The target was the HicB-like antitoxin of toxin-antitoxin system domain-containing protein from Burkholderiales.

Target sequence: MDIPIVIFKDEGSVYGVSVPDIQGVHSWGDTVEDALKNVKEAITCHIETLVELGEPVEIGQSKIGDLQADPQYVGGIWALVMIDLDQRDSNP

Starting antibody Fv, numbered sequentially along each chain: VH: QVQLVQSGAEVKKPGSSVKVSCKASGYTFTDRFISWVRQAPGQGLEWMGRIDPEDGDTNYAQKFQGRVTITADKSTSTAYMELSSLRSEDTAVYYCARSAISSVRIMLLLYWGQGTTVTVSS VL: QSVLTQPPSASGTPGQRVTISCSGSSSNIRFTQVNWYQQLPGTAPKLLIYDDVYRLRGVPDRFSGSKSGTSASLAISGLQSEDEADYYCAAYDYSLSAGVFGGGIKLTVL

Folding the sequences together gives this model.
């Protein structure tokens, strides 16, 4: 499953990452590559938490073109991150 | 059900060390980090550090760097926190807690041990 | 002083809505997940809200979490006497490479 993410260059030395289609998922990285790796971990861990707790996994189905029109994401660098949603058992 | 059971209360003299254990059950021990958190009497919570039980990798808060050692024994599903050069200010309740397997989510502490009181006095 | 700032105390009367704040920065709250803990006297802390907004199963729905920029809030509607406790926000701070708690806030129900 491909999930839109937006990367902002923080004024400091890091990249901050938002995930518009999943509330409560954030990450950062010193490089774009690290930021992409860390957001995939954050998404995966968030989903595993929801599964462990028996909660529904709710992921928006936005298109980047529509998200780019939102003023809150102006200046961001967009990517799609592929998340494997195969039901690996979360820790029992 | 996930459970973390800690070792019993300790009374220590200044300058000595304490080692608190945290036995985990109800999940695959190597699939999550273990964090250690302390709370001095009447004070707030302090995150001390964490371990990845899979490979033994650790990360410590700067305040405790050089005095704390966190270890894990995969064969017994038990984590340990050792604090050396004890002072009266180290009197606190010490908790283990199960963290997420990701540093950015380390403060998701879903399951907590019961706490271990360590008293440092002469 | 904690890098996550909470007022030291708050109070309310039964039935009132109270909001407990947590102020941080771009090195923590902005780009990491905020979790909220309740601590009753003599007990271990208990997770209430995880990943900014998600209420743990079994936590009353009068508790809610929110985040805006570098600040997070825990709101309690319909305040009850059993809500009297200490409340902590928590996040990762990437400048410190460490987990951090807010200083905690004592909520008194009058």
């Amino acid at each position: 499953m491909d999930i839109p993410i937006v990367i902002f260059k923080d004024e400091g030395s890091v990249y901050g990452v938002s995930v518009p289609d999943i509330q409560g998922v954030h990450s950062w990285g010193d490089t774009v590559e690290d930021a992409l790796k860390n957001v995939k971990e954050a998404i995966t861990c968030h989903i595993e938490t929801l599964v462990e707790l028996g909660e529904p996994v709710e992921i928006g189905q936005s298109k980047i073109g529509d998200l780019q029109a939102d003023p809150q994401y102006v200046g961001g660098i967009w990517a799609l991150v592929m998340i494997d949603l195969d039901q690996r058992d979360s820790n029992p | 059900q996930v459970q973390l059971v800690q070792s019993g209360a300790e009374v220590k003299k200044p300058g000595s060390s304490v080692k608190v254990s945290c036995k985990a059950s109800g999940y695959t021990f190597t699939d999550r980090f273990i964090s250690w958190v302390r709370q001095a009497p009447g004070q707030g919570l302090e995150w001390m550090g964490r371990i990845d039980p899979e490979d033994g990798d650790t990360n410590y808060a700067q305040k405790f760097q050089g005095r704390v050692t966190i270890t894990a024994d995969k064969s017994t599903s038990t984590a340990y926190m050792e604090l050396s050069s004890l002072r009266s200010e180290d009197t606190a309740v010490y908790y283990c807690a199960r963290s997420a397997i990701s540093s950015v989510r380390i403060m998701l502490l879903l399951y907590w041990g019961q706490g271990t009181t360590v008293t440092v006095s002469s | 002083q904690s890098v996550l700032t909470q007022p030291p105390s708050a109070s309310g009367t039964p039935g009132q809505r109270v909001t407990i704040s947590c102020s941080g920065s771009s090195s923590n709250i902005r780009f990491t997940q905020v979790n909220w803990y309740q601590q009753l006297p003599g007990t271990a802390p208990k997770l209430l809200i995880y990943d900014d907004v998600y209420r743990l199963r079994g936590v009353p729905d009068r508790f809610s979490g929110s985040k805006s920029g570098t600040s997070a809030s825990l709101a309690i509607s319909g305040l009850q006497s059993e809500d009297e406790a200490d409340y902590y926000c928590a996040a990762y701070d990437y400048s410190l490479s460490a987990g951090v708690f807010g200083g905690g806030i004592k909520l008194t129900v009058l």

All structures and effects on binding described here were predicted by computation, not measured in a laboratory.

## Step 1: VL Y92I

The CDR-L3 replacement VL Y92I ranked higher than the starting design and became the reference, the best design so far and the basis for further changes. Isoleucine lay against target W28, as tyrosine had, so this contact did not require an aromatic partner. Elsewhere, VH S102 gained contact with target E41.

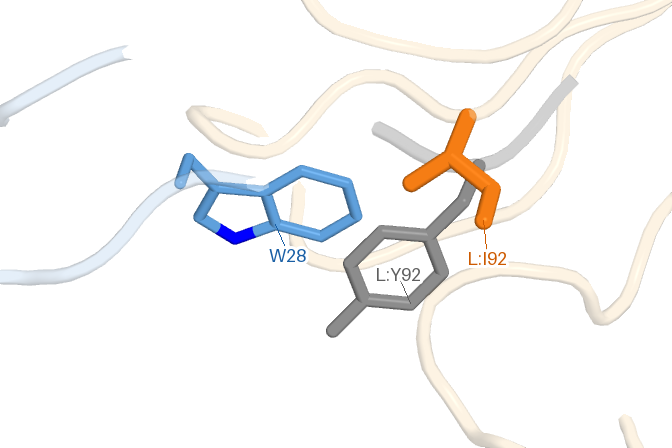
VL Y92I beside target W28, with the old side chain in gray, the new one in orange and the target in blue. Each close-up shows one of several predicted models, with close polar atoms joined by dashes; the discussion ignores those that don't recur across predictions.

## Step 2: VL F31Y

VL F31Y, in CDR-L1, ranked about level with the reference and was not kept. The ring stayed on target G16 but exchanged F8 for D10, while VL S26 lost its hydrogen bond to target D10. The added hydroxyl apparently redistributed contacts without net benefit.

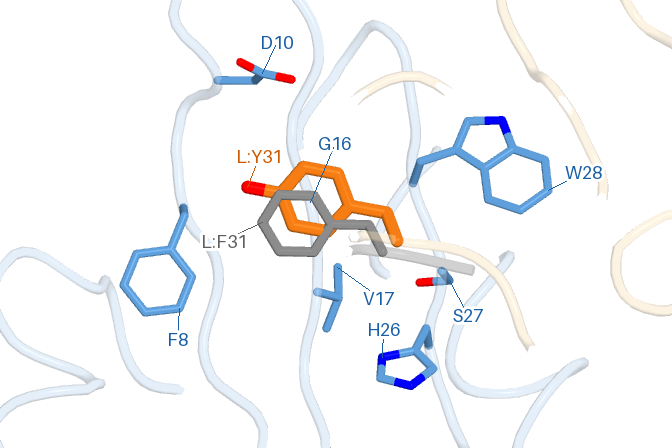
VL F31Y with nearby target residues, including F8, D10 and G16.

## Step 3: VL D51F + Y54V

The CDR-L2 pair VL D51F + Y54V left the ranking essentially unchanged, and the reference stood. Hydrogen bonds from VL D51 to target H46 and from VL Y54 to the target Q23 backbone disappeared. Instead, phenylalanine rested against target H46, T49 and L50, and valine against L50 and E55. New nonpolar contact with the helix may have offset the polar losses, although CDR-H3 contacts also shifted.

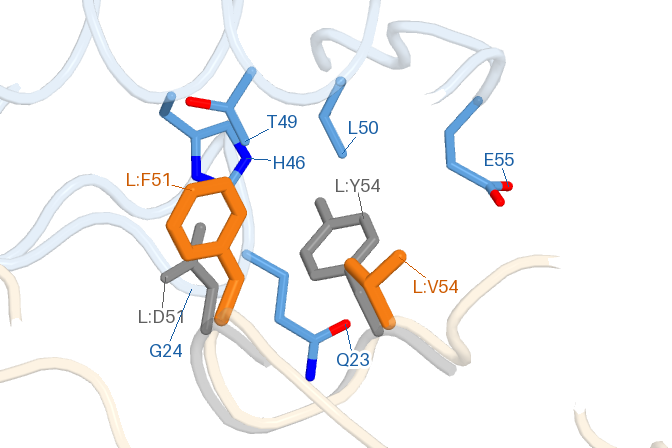
VL D51F + Y54V with target Q23, G24, H46, T49, L50 and E55.

## Step 4: VL Y50V

With the framework replacement VL Y50V, the design ranked lower. Tyrosine had spanned T49, L50 and L53 on the target helix, whereas valine reached only L53 and was probably too short to cover this patch. VL R57 also lost its hydrogen bond to the target G54 backbone.

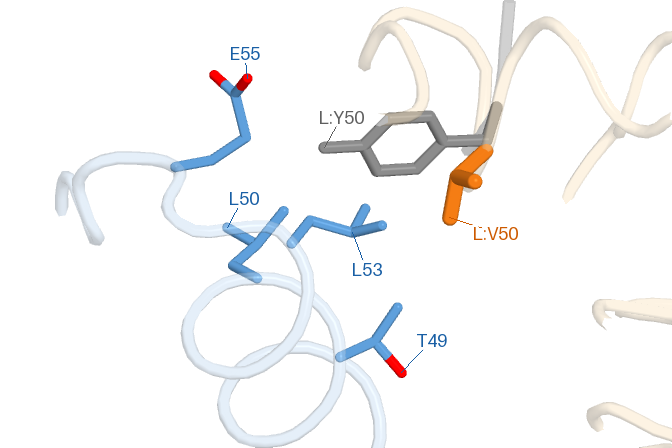
VL Y50V with target T49, L50, L53 and E55.

## Step 5: VH R32Y + VL I92Y

VH R32Y + VL I92Y ranked lower than the reference. In CDR-H1, the salt bridge from VH R32 to target E52 became a hydrogen bond from neutral tyrosine. VL Y92 still met target W28, but restoring it undid step 1, so the decline could not be assigned to the lost charge alone.

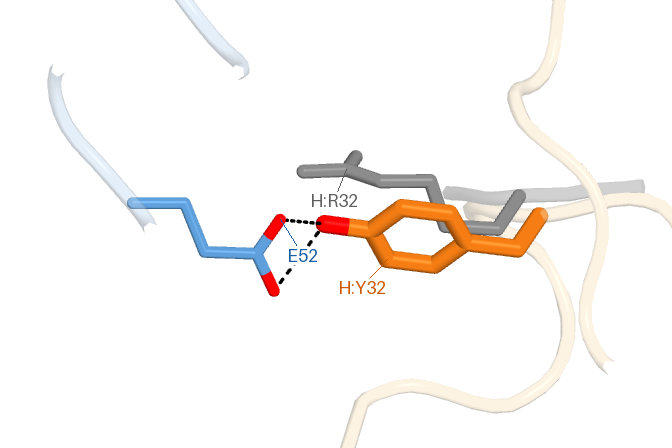
VH R32Y beside target E52.

## Step 6: VL T32F + V53A

Combining VL T32F + V53A gave a far lower ranking. Phenylalanine in CDR-L1 contacted target W28, as threonine had, while alanine in CDR-L2 gave up most of valine's contact with target Q23. VL D52 lost contact with target G24, and VL Y94 its hydrogen bond to target D10. The bulky ring may have displaced neighboring loops, but neither replacement was tested alone.

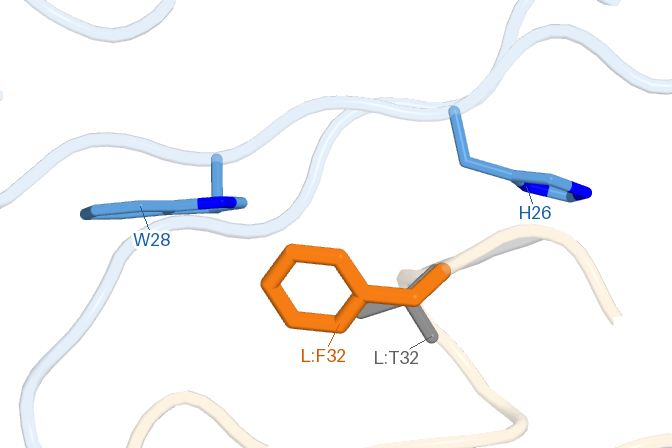
VL T32F with target H26 and W28.

## Step 7: VH R32K + I101A

VH R32K + I101A ranked higher and became the reference. Lysine only grazed target E52, with which arginine had formed a salt bridge. In CDR-H3, isoleucine had been marginally in contact with target C45, and alanine was similarly peripheral to E41 and C45. These contacts did not explain the improvement.

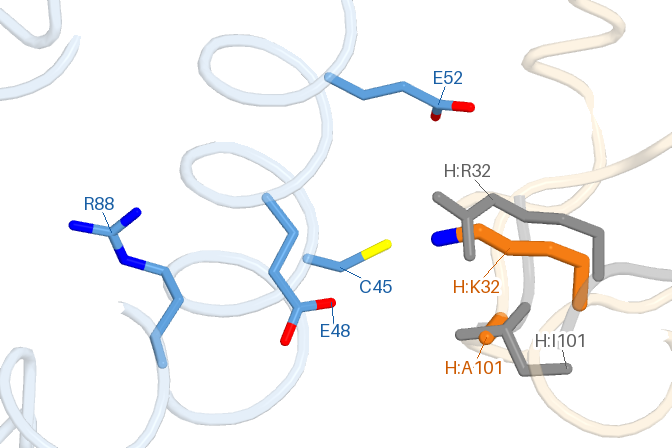
VH R32K + I101A with target C45, E48, E52 and R88.

## Step 8: VL Q33L + L56W

The design carrying VL Q33L + L56W ranked far lower. In the reference, VL Q33 hydrogen-bonded to the backbone of target G24 and H26, and VL L56 lay against target L53. The variant could not be placed reliably on the target, leaving its contacts unknown. Leucine's inability to form side-chain hydrogen bonds and tryptophan's bulk were both plausible causes.

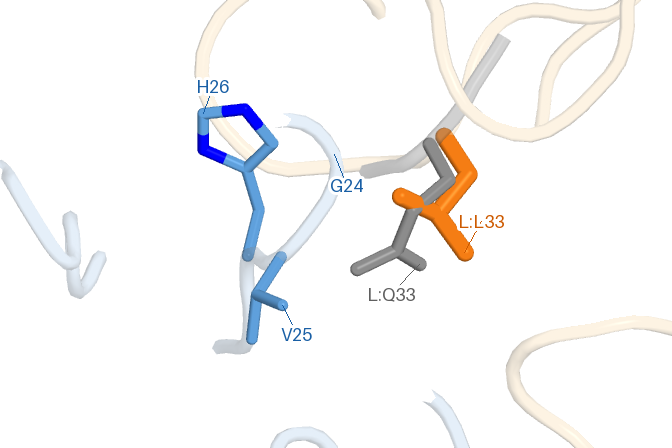
VL Q33L with target G24, V25 and H26.

## Step 9: VH F33I

VH F33I, in CDR-H1, ranked lower. Neither side chain touched the target consistently, so direct contacts offered no explanation. The phenylalanine may have supported the shape of the antibody's own loops.

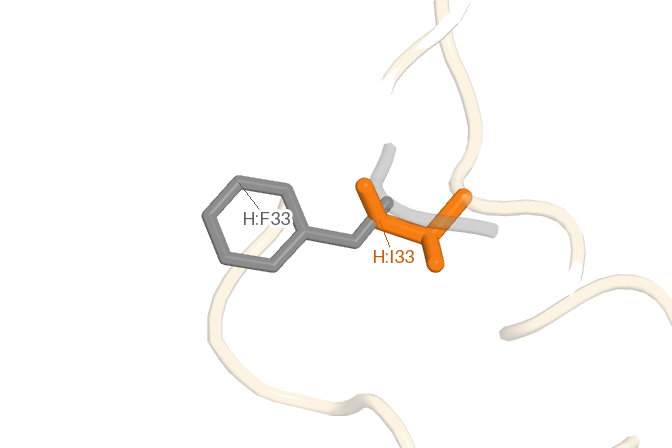
VH F33I, with no target residue near enough to be drawn.

## Step 10: VL Y94I

After VL Y94I, in CDR-L3, the design ranked about the same, and the reference was retained. Both side chains lay against target V14 and W28, suggesting that an aliphatic group served this hydrophobic patch about as well as a ring.

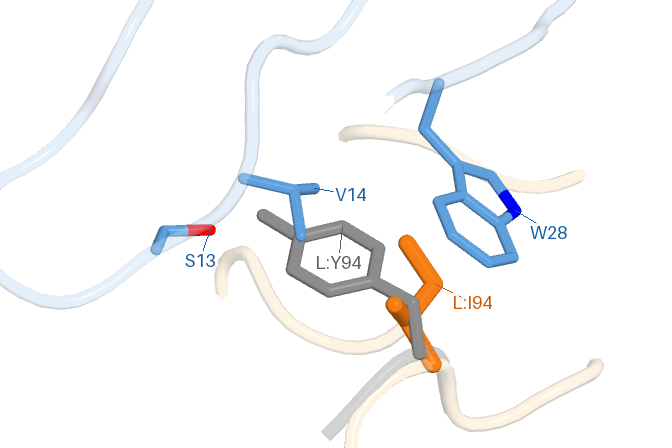
VL Y94I with target S13, V14 and W28.

## Step 11: VH S102N + VL F31M + VL Q33N

Together, VH S102N + VL F31M + VL Q33N ranked far lower. VH N102 kept serine's contact with target C45 but not its hydrogen bond to E41. VL M31 preserved the contacts with target F8 and G16. VL N33, shorter than glutamine, still bonded to the target G24 backbone but no longer reached H26. As in step 8, this suggested a need for glutamine without isolating its effect.

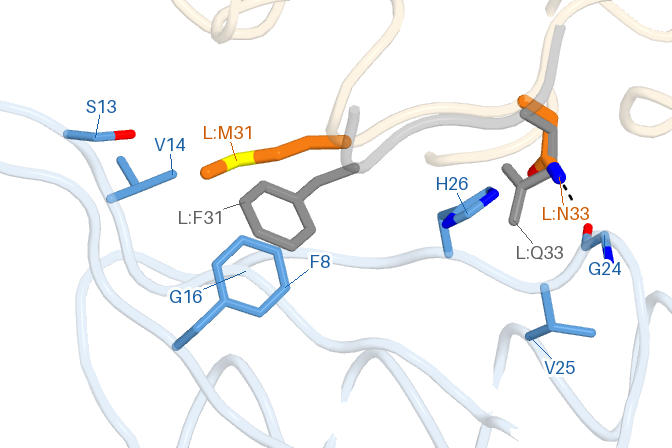
VL F31M + Q33N with nearby target residues, including F8, G16, G24 and H26.

## Step 12: VH S102D + S103N

The CDR-H3 pair VH S102D + S103N ranked lower. Aspartate stayed against target C45 but lost serine's hydrogen bond to E41, possibly because the carboxylates repelled each other. Asparagine did not maintain the faint contacts of VH S103 with target W28 and E41.

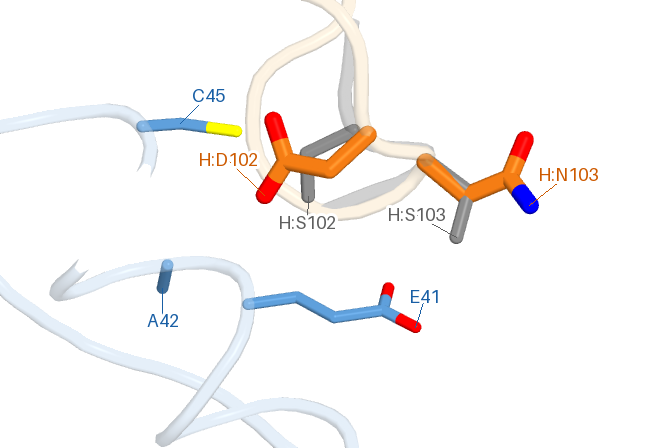
VH S102D + S103N with target E41, A42 and C45.

## Step 13: VH S99Q + VL Y94I + VL S97N

With VH S99Q + VL Y94I + VL S97N, the design ranked higher and became the reference. VL I94 kept the contacts with target V14 and W28, while VH 99 and VL 97 had no consistent target contact before or after. Within CDR-H3, the hydrogen bond to target E41 passed from VH S102 to S103, VH A101 took over from S102 against target C45, and VH R105 met target W28. Because VL Y94I alone had been neutral, the other replacements probably contributed indirectly, perhaps through loop shape.

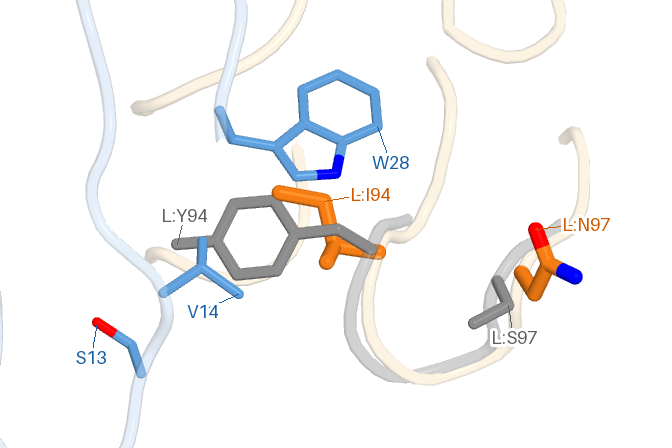
VL Y94I + S97N with target S13, V14 and W28.

## Step 14: VH R98H + VH R105H + VL R30Y

VH R98H + VH R105H + VL R30Y ranked far lower. The arginines had formed salt bridges with target E52, E41 and D10, respectively. Afterward, VH H98 scarcely reached target E52, VH H105 lay on target C45, and VL Y30 merely brushed target H26. Loss of charge pairing was the likely cause, despite a new salt bridge from VH K32 to target E52.

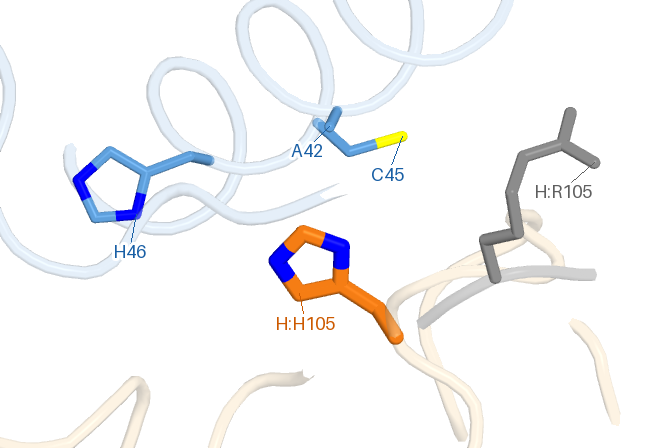
VH R105H with target A42, C45 and H46, the old binder superimposed on the new pose.

## Step 15: VL T32K + I94V

A far lower ranking followed VL T32K + I94V. Both positions still touched target W28, but the smaller valine lost V14. In CDR-L1, VL S26 and R30 no longer lay against target D10, nor VL F31 against target F8. As in step 6, a larger residue at VL 32 may have disturbed its surroundings, though its effect was not separated from its partner's.

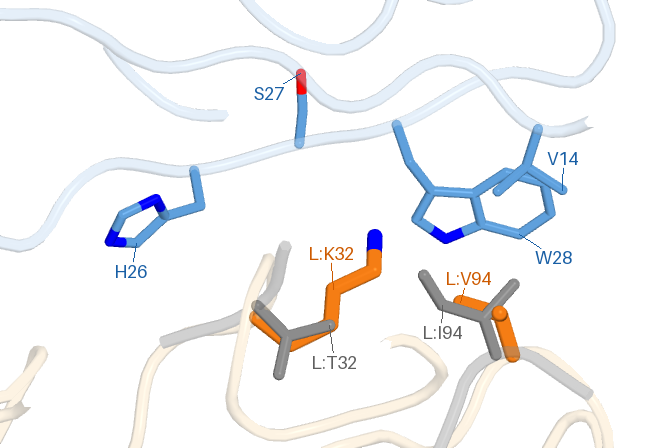
VL T32K + I94V with target V14, H26, S27 and W28.

## Step 16: VH R105Y

VH R105Y, in CDR-H3, ranked lower. Arginine had lain against target W28, hydrogen-bonded to N38 and formed a salt bridge with E41. Tyrosine instead settled on target C45 and H46, where a neutral ring apparently could not make up for those interactions.

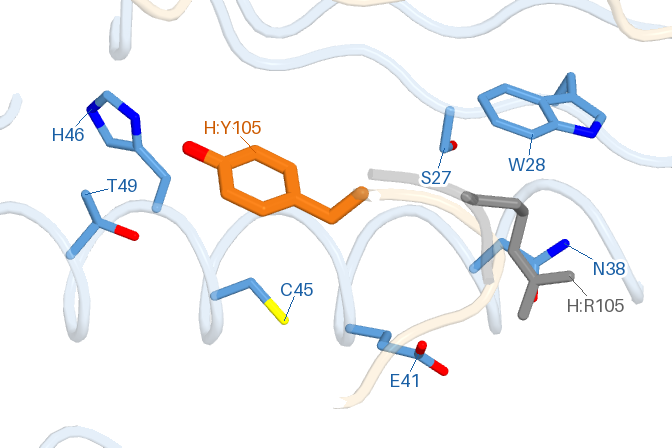
VH R105Y with nearby target residues, including W28, N38, E41, C45 and H46.

## Final design

The best design came from step 13 and ranked far higher than the start, with a confidently predicted interface. It carried VH R32K + I101A + S99Q and VL Y92I + Y94I + S97N.

Final sequence: VH: QVQLVQSGAEVKKPGSSVKVSCKASGYTFTDKFISWVRQAPGQGLEWMGRIDPEDGDTNYAQKFQGRVTITADKSTSTAYMELSSLRSEDTAVYYCARQAASSVRIMLLLYWGQGTTVTVSS VL: QSVLTQPPSASGTPGQRVTISCSGSSSNIRFTQVNWYQQLPGTAPKLLIYDDVYRLRGVPDRFSGSKSGTSASLAISGLQSEDEADYYCAAIDISLNAGVFGGGIKLTVL

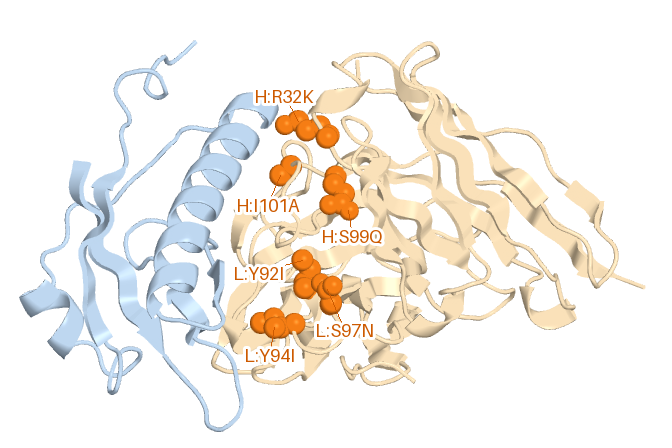
The final complex, with the target in pale blue, the binder in pale orange and side chains that differ from the start as orange spheres.

## What the predictions favored

The predictions favored arginines facing the target's acidic residues: VH R105 at E41, VH R98 at E52 and VL R30 at D10, although only VH R105 was tested alone. Around target W28, isoleucine was preferred to tyrosine at VL 92, and either served at VL 94. Phenylalanine or tyrosine suited VL 31 over target G16, and tyrosine outperformed valine at VL 50 against target L50 and L53. Glutamine at VL 33 bridged the target backbone at G24 and H26, whereas the polar contacts of VL D51 and Y54 could be jointly traded for nonpolar ones.

The predictions argued against enlarging VL T32, replacing VL Q33 or putting asparagine or aspartate at VH 102, though this evidence came from combined replacements. They also favored keeping VH F33, which mattered despite having no consistent contact with the target.